Researcher: A phenylalanine in a proline-rich loop marks this site on a cytochrome c domain-containing protein from Flavobacteriaceae.

The target is: MKKIQLFITITALAFVLSSCEYNVENEDVVIDPCETEVSYGNVIRPLIDSNCMPCHNGDGNTPFAPDLTNYNSVQGIASLIKDVTQSGRMPKNGSLTEVEKDAIKCWVDQGALNN

The starting minibinder is: QPPPPGAKYLLKLRHKKTGKYYDVFLYQKDDKIKFYLYDENGNLVKEGKNYEDLKKYDFEIIEIQ

Structure prediction before any mutation:
């Protein structure tokens, strides 16, 4: 009886914490991810390094994969990067989160700056 | 006319309104990048330094390498 009551109490508390924080308050905060400037150096560069290598490292071992190791190459295909990450066609061996996809989209839409 | 030496096949596109297919080749050497768009008959239709130049057409991506 005592041990069963303790387990039920702990489980209920965990559910309440998880459920309550999923609430409506966040729906009305429309944080357009493109309202703030998305940095190439701080956001896009690390994202590319973490999700697009080694296939896109320009070493020739993936001959059809564009080199994405430098800004000029990334900028030159920026809208393609947006299209293929939005559609989920890239990366071939994984997936990007919606936050990562939004960051790419916003950086491209803001002019694909070297910021 | 053929793409220049070193250009590599990158994409197949379909024009949404006409349903016609196009092939895109990418040339990338040093800091230089160039795109070549070919129609179904192998004719060069457009070339440009940025993929955005191709987005002026209403394409969908059919294949990507």
């Amino acid at each position: 009886m005592k041990k069963i009551q303790l387990f039920i109490t702990i489980t209920a508390l965990a559910f309440v914490l998880s459920s309550c924080e999923y609430n409506v308050e966040n729906e009305d905060v429309v944080i357009d991810p493109c309202e703030t400037e998305v940095s190439y150096g701080n956001v896009i560069r690390p994202l590319i390094d973490s999700n697009c290598m080694p296939c896109h490292n320009g070493d020739g071992n993936t001959p059809f994969a564009p080199d994405l190791t430098n800004y000029n190459s990334v900028q030159g295909i920026a809208s393609l990067i947006k299209d293929v990450t939005q559609s989920g066609r890239m990366p071939k061996n994984g997936s990007l989160t919606e936050v990562e996809k939004d960051a790419i989209k916003c950086w491209v839409d803001q002019g694909a700056l070297n910021n | 006319q053929p793409p220049p030496p070193g250009a590599k096949y990158l994409l197949k596109l379909r024009h949404k309104k006409t349903g016609k297919y196009y092939d895109v080749f990418l040339y990338q050497k040093d800091d230089k990048i160039k795109f070549y768009l070919y129609d179904e008959n192998g004719n060069l239709v457009k070339e440009g330094k940025n993929y955005e130049d191709l987005k002026k057409y209403d394409f969908e991506i059919i294949e990507i390498q």

Modeller: All structures and outcomes here are computed, so every effect on binding is a prediction, not a measurement.

Researcher: What happens with phenylalanine in place of the binder's Tyr9, valine in place of Leu26 and serine in place of Asn50?

Modeller: Predicted affinity is about the same. Phe9 rests against target Phe64 and Ser50 against target Gly76, but the shorter Val26 loses target Pro66. These changes may cancel.

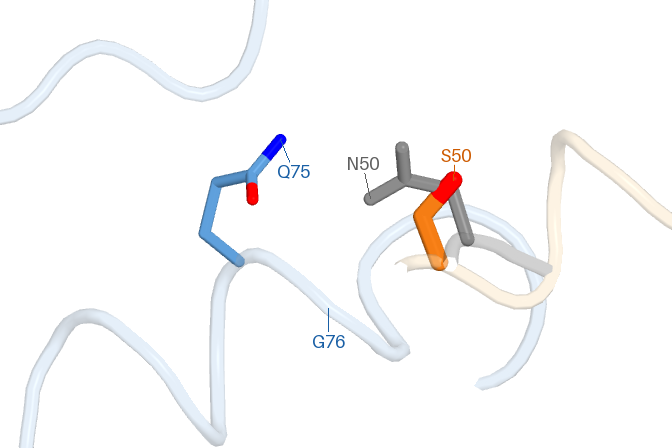
Serine (orange) in place of Asn50 (gray), with target Gln75 and Gly76 (blue). The close-ups each come from a single predicted structure, whose polar contacts are dashed; some don't hold up in repeat predictions, and the text doesn't count them.

Researcher: And isoleucine in place of the terminal Gln65?

Modeller: The design is comparable by the score. It still touches target Phe64 and adds a backbone hydrogen bond to target Lys92, without evident benefit.

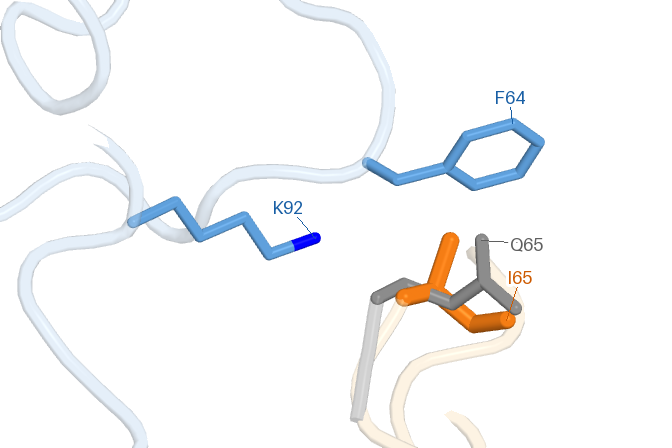
Isoleucine in place of Gln65, with target Phe64 and Lys92.

Researcher: What about isoleucine in place of Lys55, on the helix?

Modeller: Predicted affinity hardly moves. Lys55 forms a salt bridge with target Asp83 but lies near target Lys82, so attraction and repulsion may balance. The variant's placement is uncertain.

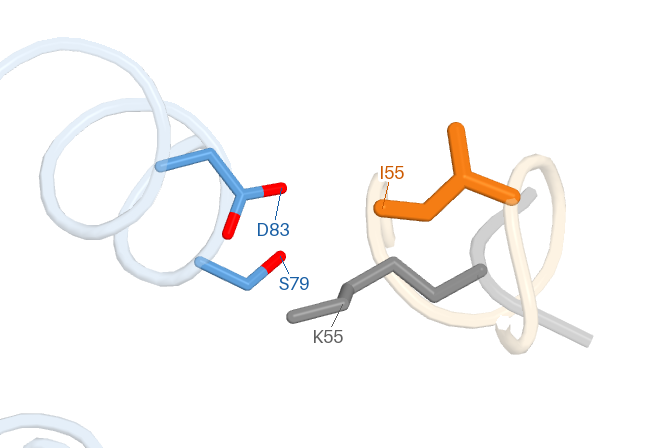
Isoleucine in place of Lys55, overlaid on the earlier pose, with target Ser79 and Asp83.

Researcher: Glutamine in place of Asp31, asparagine in place of Glu52 and aspartate in place of Ile61?

Modeller: This design is less likely to bind, by the model. Ile61, on the fifth strand, lies against target Arg89, and aspartate may pack poorly there. Without a reliable pose, no single edit can be blamed.

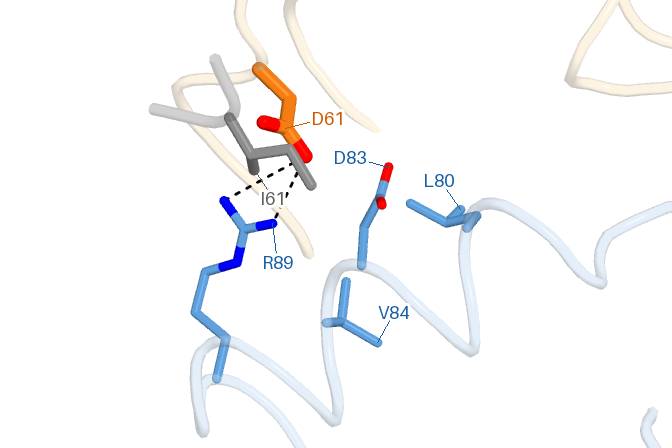
Aspartate in place of Ile61, with target Leu80, Asp83, Val84 and Arg89.

Researcher: Serine in place of Phe35, arginine in place of Asn50 and histidine in place of Tyr51?

Modeller: Predicted affinity is lower. Phe35 covers target Ile77, while Tyr51 meets target Ser79 and Leu80. Smaller, more polar replacements may suit this helix less, though their contacts are unresolved.

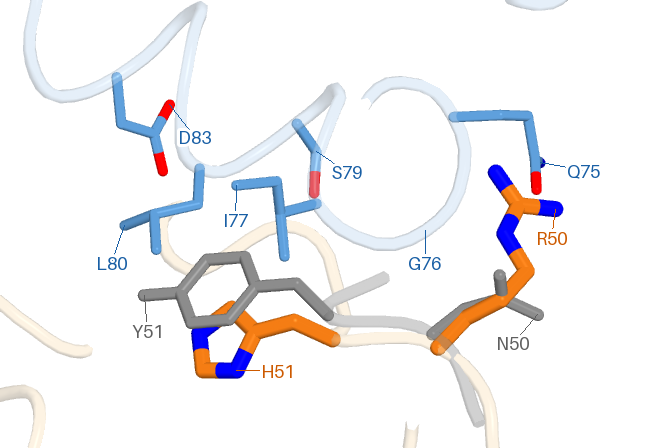
Histidine in place of Tyr51 and arginine in place of Asn50, overlaid on the earlier pose, with target Gly76, Ser79 and Leu80.

Researcher: Valine in place of Ile33, tyrosine in place of Asn50 and aspartate in place of Glu52?

Modeller: By the model, binding is about as likely. Originally Ile33 touches target Gly76, and Glu52 makes a backbone hydrogen bond to target Ser79. Their replacements are conservative, which may explain the tolerance, but the pose is uncertain.

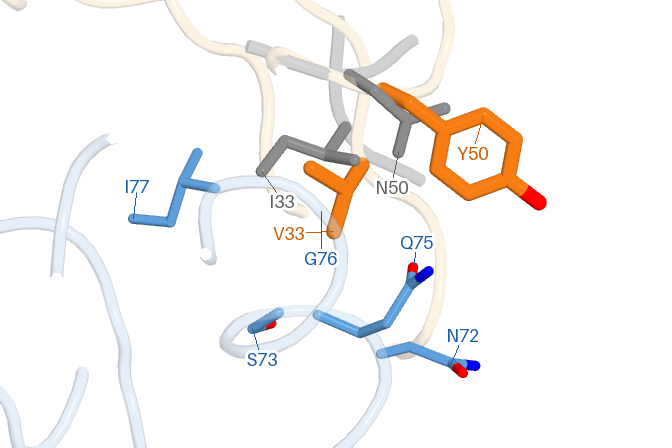
Valine in place of Ile33 and tyrosine in place of Asn50, with target Ser73, Gln75 and Gly76.

Researcher: How does valine in place of Gln28, on the second strand, fare?

Modeller: It is inferior by the score. Gln28 lies against target Pro66 and Asp67, hydrogen bonding to the latter's backbone and to target Ser73. Valine cannot be placed reliably and may be too short to reach them.

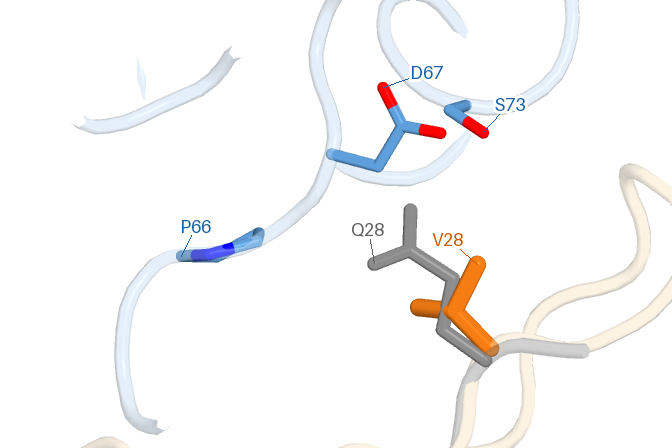
Valine in place of Gln28, with target Pro66, Asp67 and Ser73.

Researcher: And lysine in place of Glu52, on the helix?

Modeller: Predicted affinity is far higher, and this replaces the start as the best design so far. The backbone bond to target Ser79 persists. Binder Ile33 gains target Ile77 and binder Asn50 hydrogen bonds to target Gln75, while binder Ile64 loses target Val84 and Lys92. Reversing the charge may help, but lysine's own contacts don't explain the gain.

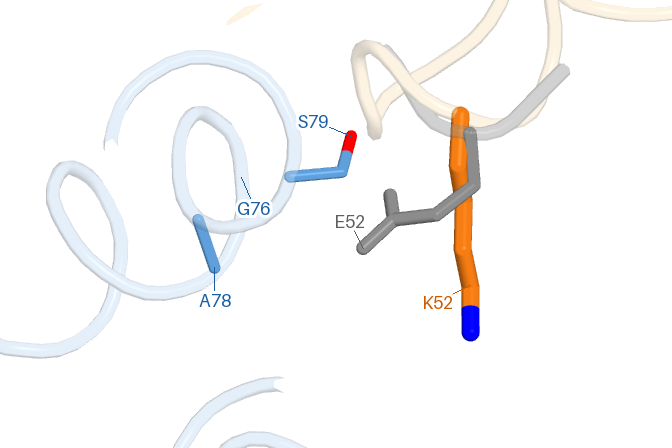
Lysine in place of Glu52, with target Gly76, Ala78 and Ser79.

Researcher: Keeping Lys52, what about valine in place of Ile33, glutamate in place of Lys55 and valine in place of Ile64?

Modeller: By the score, that is inferior to the best design so far. Val33 loses target Gly76 and Ile77, Glu55 trades target Asp83 for Ser79, and Val64 leaves target Met90 for Arg89 and Lys92. The shorter valines may fill the interface less well.

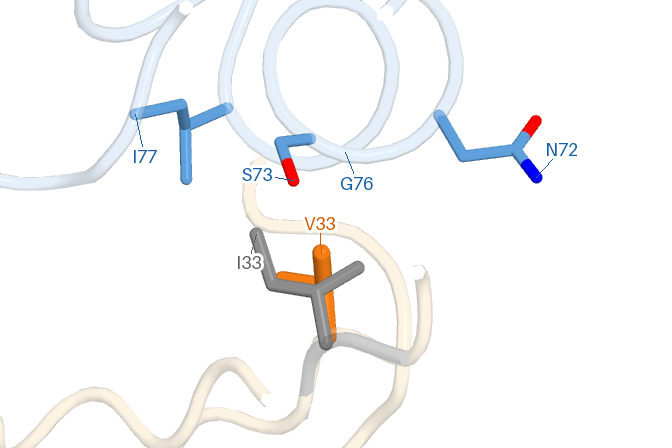
Valine in place of Ile33, with target Ser73, Gly76 and Ile77.

Researcher: Lysine in place of Ile33, aspartate in place of Asn50 and glutamine in place of Tyr51?

Modeller: Binding is far less likely, by the model. The original residues all meet the target's helical stretch from Ser73 to Leu80. No dependable pose emerges, but losing hydrophobic cover there is a plausible cause.

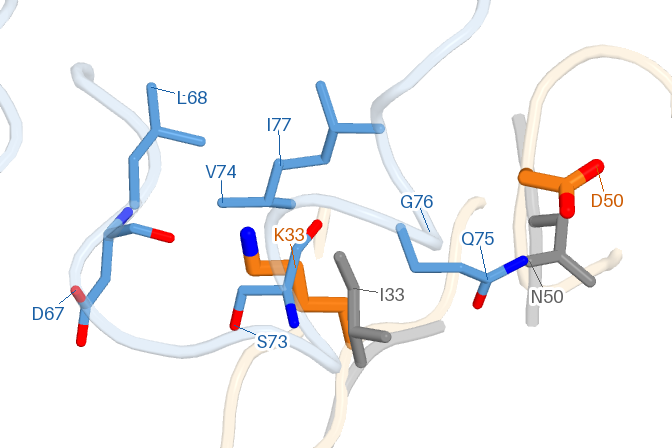
Lysine in place of Ile33 and aspartate in place of Asn50, overlaid on the earlier pose, with target Ser73, Gln75 and Ile77.

Researcher: What does phenylalanine in place of Tyr36 do?

Modeller: It leaves predicted affinity essentially unchanged. Neither ring at this third-strand position keeps contact with the target.

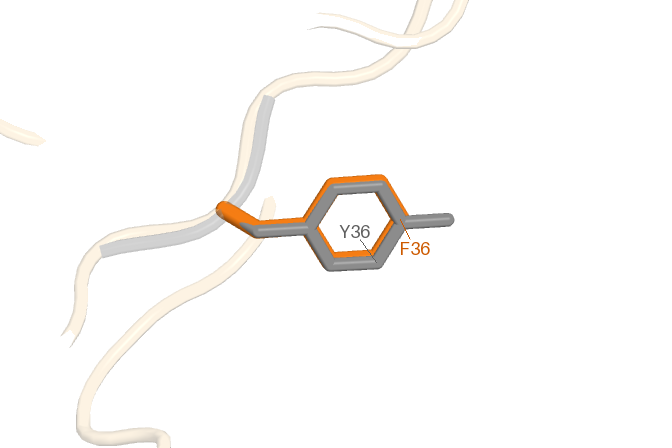
Phenylalanine in place of Tyr36, with no target residue near enough to draw.

Researcher: Glutamine in place of Leu11, threonine in place of Phe35 and serine in place of Lys49?

Modeller: That design is far inferior by the score. From the strands, Leu11 meets target Leu80 and Phe35 meets target Gly76 and Ile77, whereas Lys49 only grazes the site. Polar replacements probably sacrifice that packing, though their arrangement is unclear.

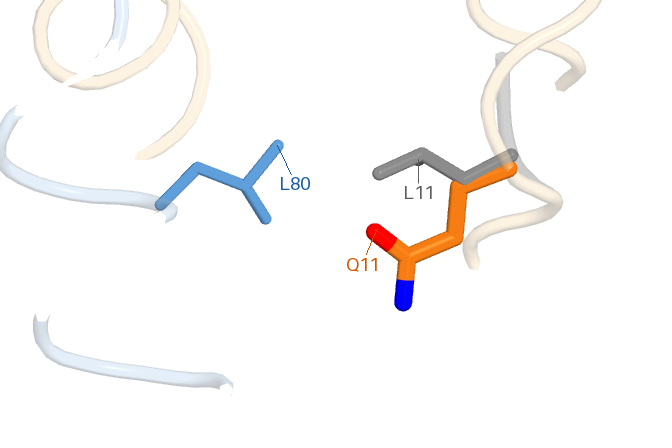
Glutamine in place of Leu11, overlaid on the earlier pose, with target Leu80.

Researcher: And valine in place of Ile64 alone?

Modeller: Predicted affinity is lower. One carbon smaller, valine loses target Met90 while gaining a backbone hydrogen bond to target Lys92. That suggests the hydrophobic contact is worth more here.

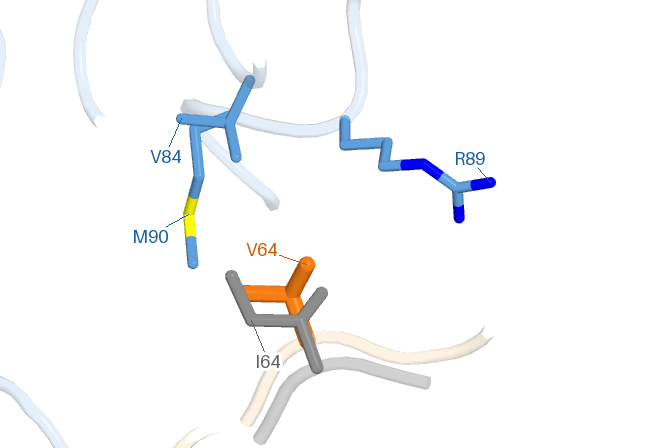
Valine in place of Ile64, with target Val84, Arg89 and Met90.

Researcher: Isoleucine in place of Leu26, histidine in place of Ile33 and glutamate in place of Gln65?

Modeller: The design is much less likely to bind, by the model. Beforehand, Leu26 touches target Pro66, Ile33 the target helix, and Gln65 target Phe64. Histidine may fit poorly beside target Ile77, but the pose is uncertain and any of the edits could contribute.

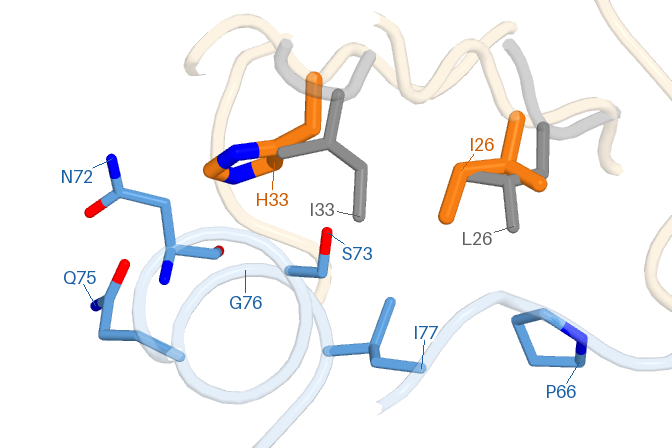
Histidine in place of Ile33 and isoleucine in place of Leu26, with target Pro66, Ser73 and Ile77.

Researcher: Leucine in place of Tyr27, aspartate in place of Lys49 and glutamate in place of Lys55?

Modeller: This is superior by the score and becomes the best design so far. Leu27 makes no lasting contact, Asp49 just brushes target Gly76, and Glu55 swaps the salt bridge for packing against target Ser79. Binder Leu10 gains target Leu80, and binder Tyr51 reaches target Ile77 as binder Ile33 and Phe35 lose it. Glu55 also appears in a losing design, so no edit earns individual credit.

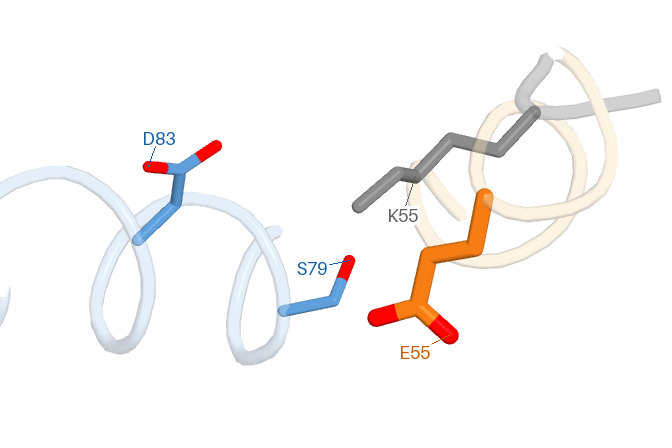
Glutamate in place of Lys55, with target Ser79 and Asp83.

Researcher: Carrying those forward, what about tryptophan in place of Gln28?

Modeller: Predicted affinity is higher, so the edit stays. Glutamine's hydrogen bonds disappear, but the broad ring keeps target Pro66 and Asp67 and adds Pro63, Phe64 and Ala65. Aromatic rings pack well against proline, which probably outweighs the lost bonds.

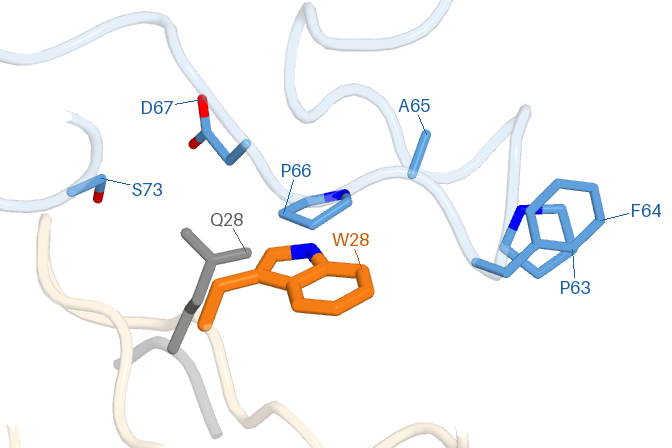
Tryptophan in place of Gln28, with target Pro63 through Asp67 and Ser73.

Researcher: Which design is best overall?

Modeller: That last one, with predicted affinity far higher than the start's. It carries Leu27, Trp28, Asp49, Lys52 and Glu55.

Its sequence is: QPPPPGAKYLLKLRHKKTGKYYDVFLLWKDDKIKFYLYDENGNLVKEGDNYKDLEKYDFEIIEIQ

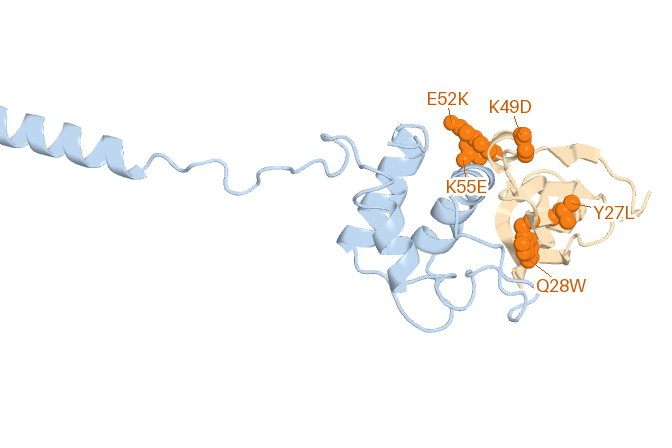
The final complex, with the target pale blue, the binder pale orange and the changed side chains as orange spheres.

Researcher: What does this target want from a binder?

Modeller: The predictions favor a large aromatic at binder position 28, spread along the target's Phe64 loop, with binder Leu10 and Leu26 beside target Pro66. They favor lysine over glutamate at binder position 52, and isoleucine over valine at 64, where it reaches target Met90.

Combined edits suggest, less firmly, keeping the binder's hydrophobic Leu11 and Ile33 and aromatic Tyr51 against target Ile77 and Leu80, and binder Ile61 against target Arg89. The salt bridge to target Asp83 appears dispensable. The predictions argue against shrinking binder positions 28 or 64 to valine, and against swapping the hydrophobic contacts for polar or charged side chains.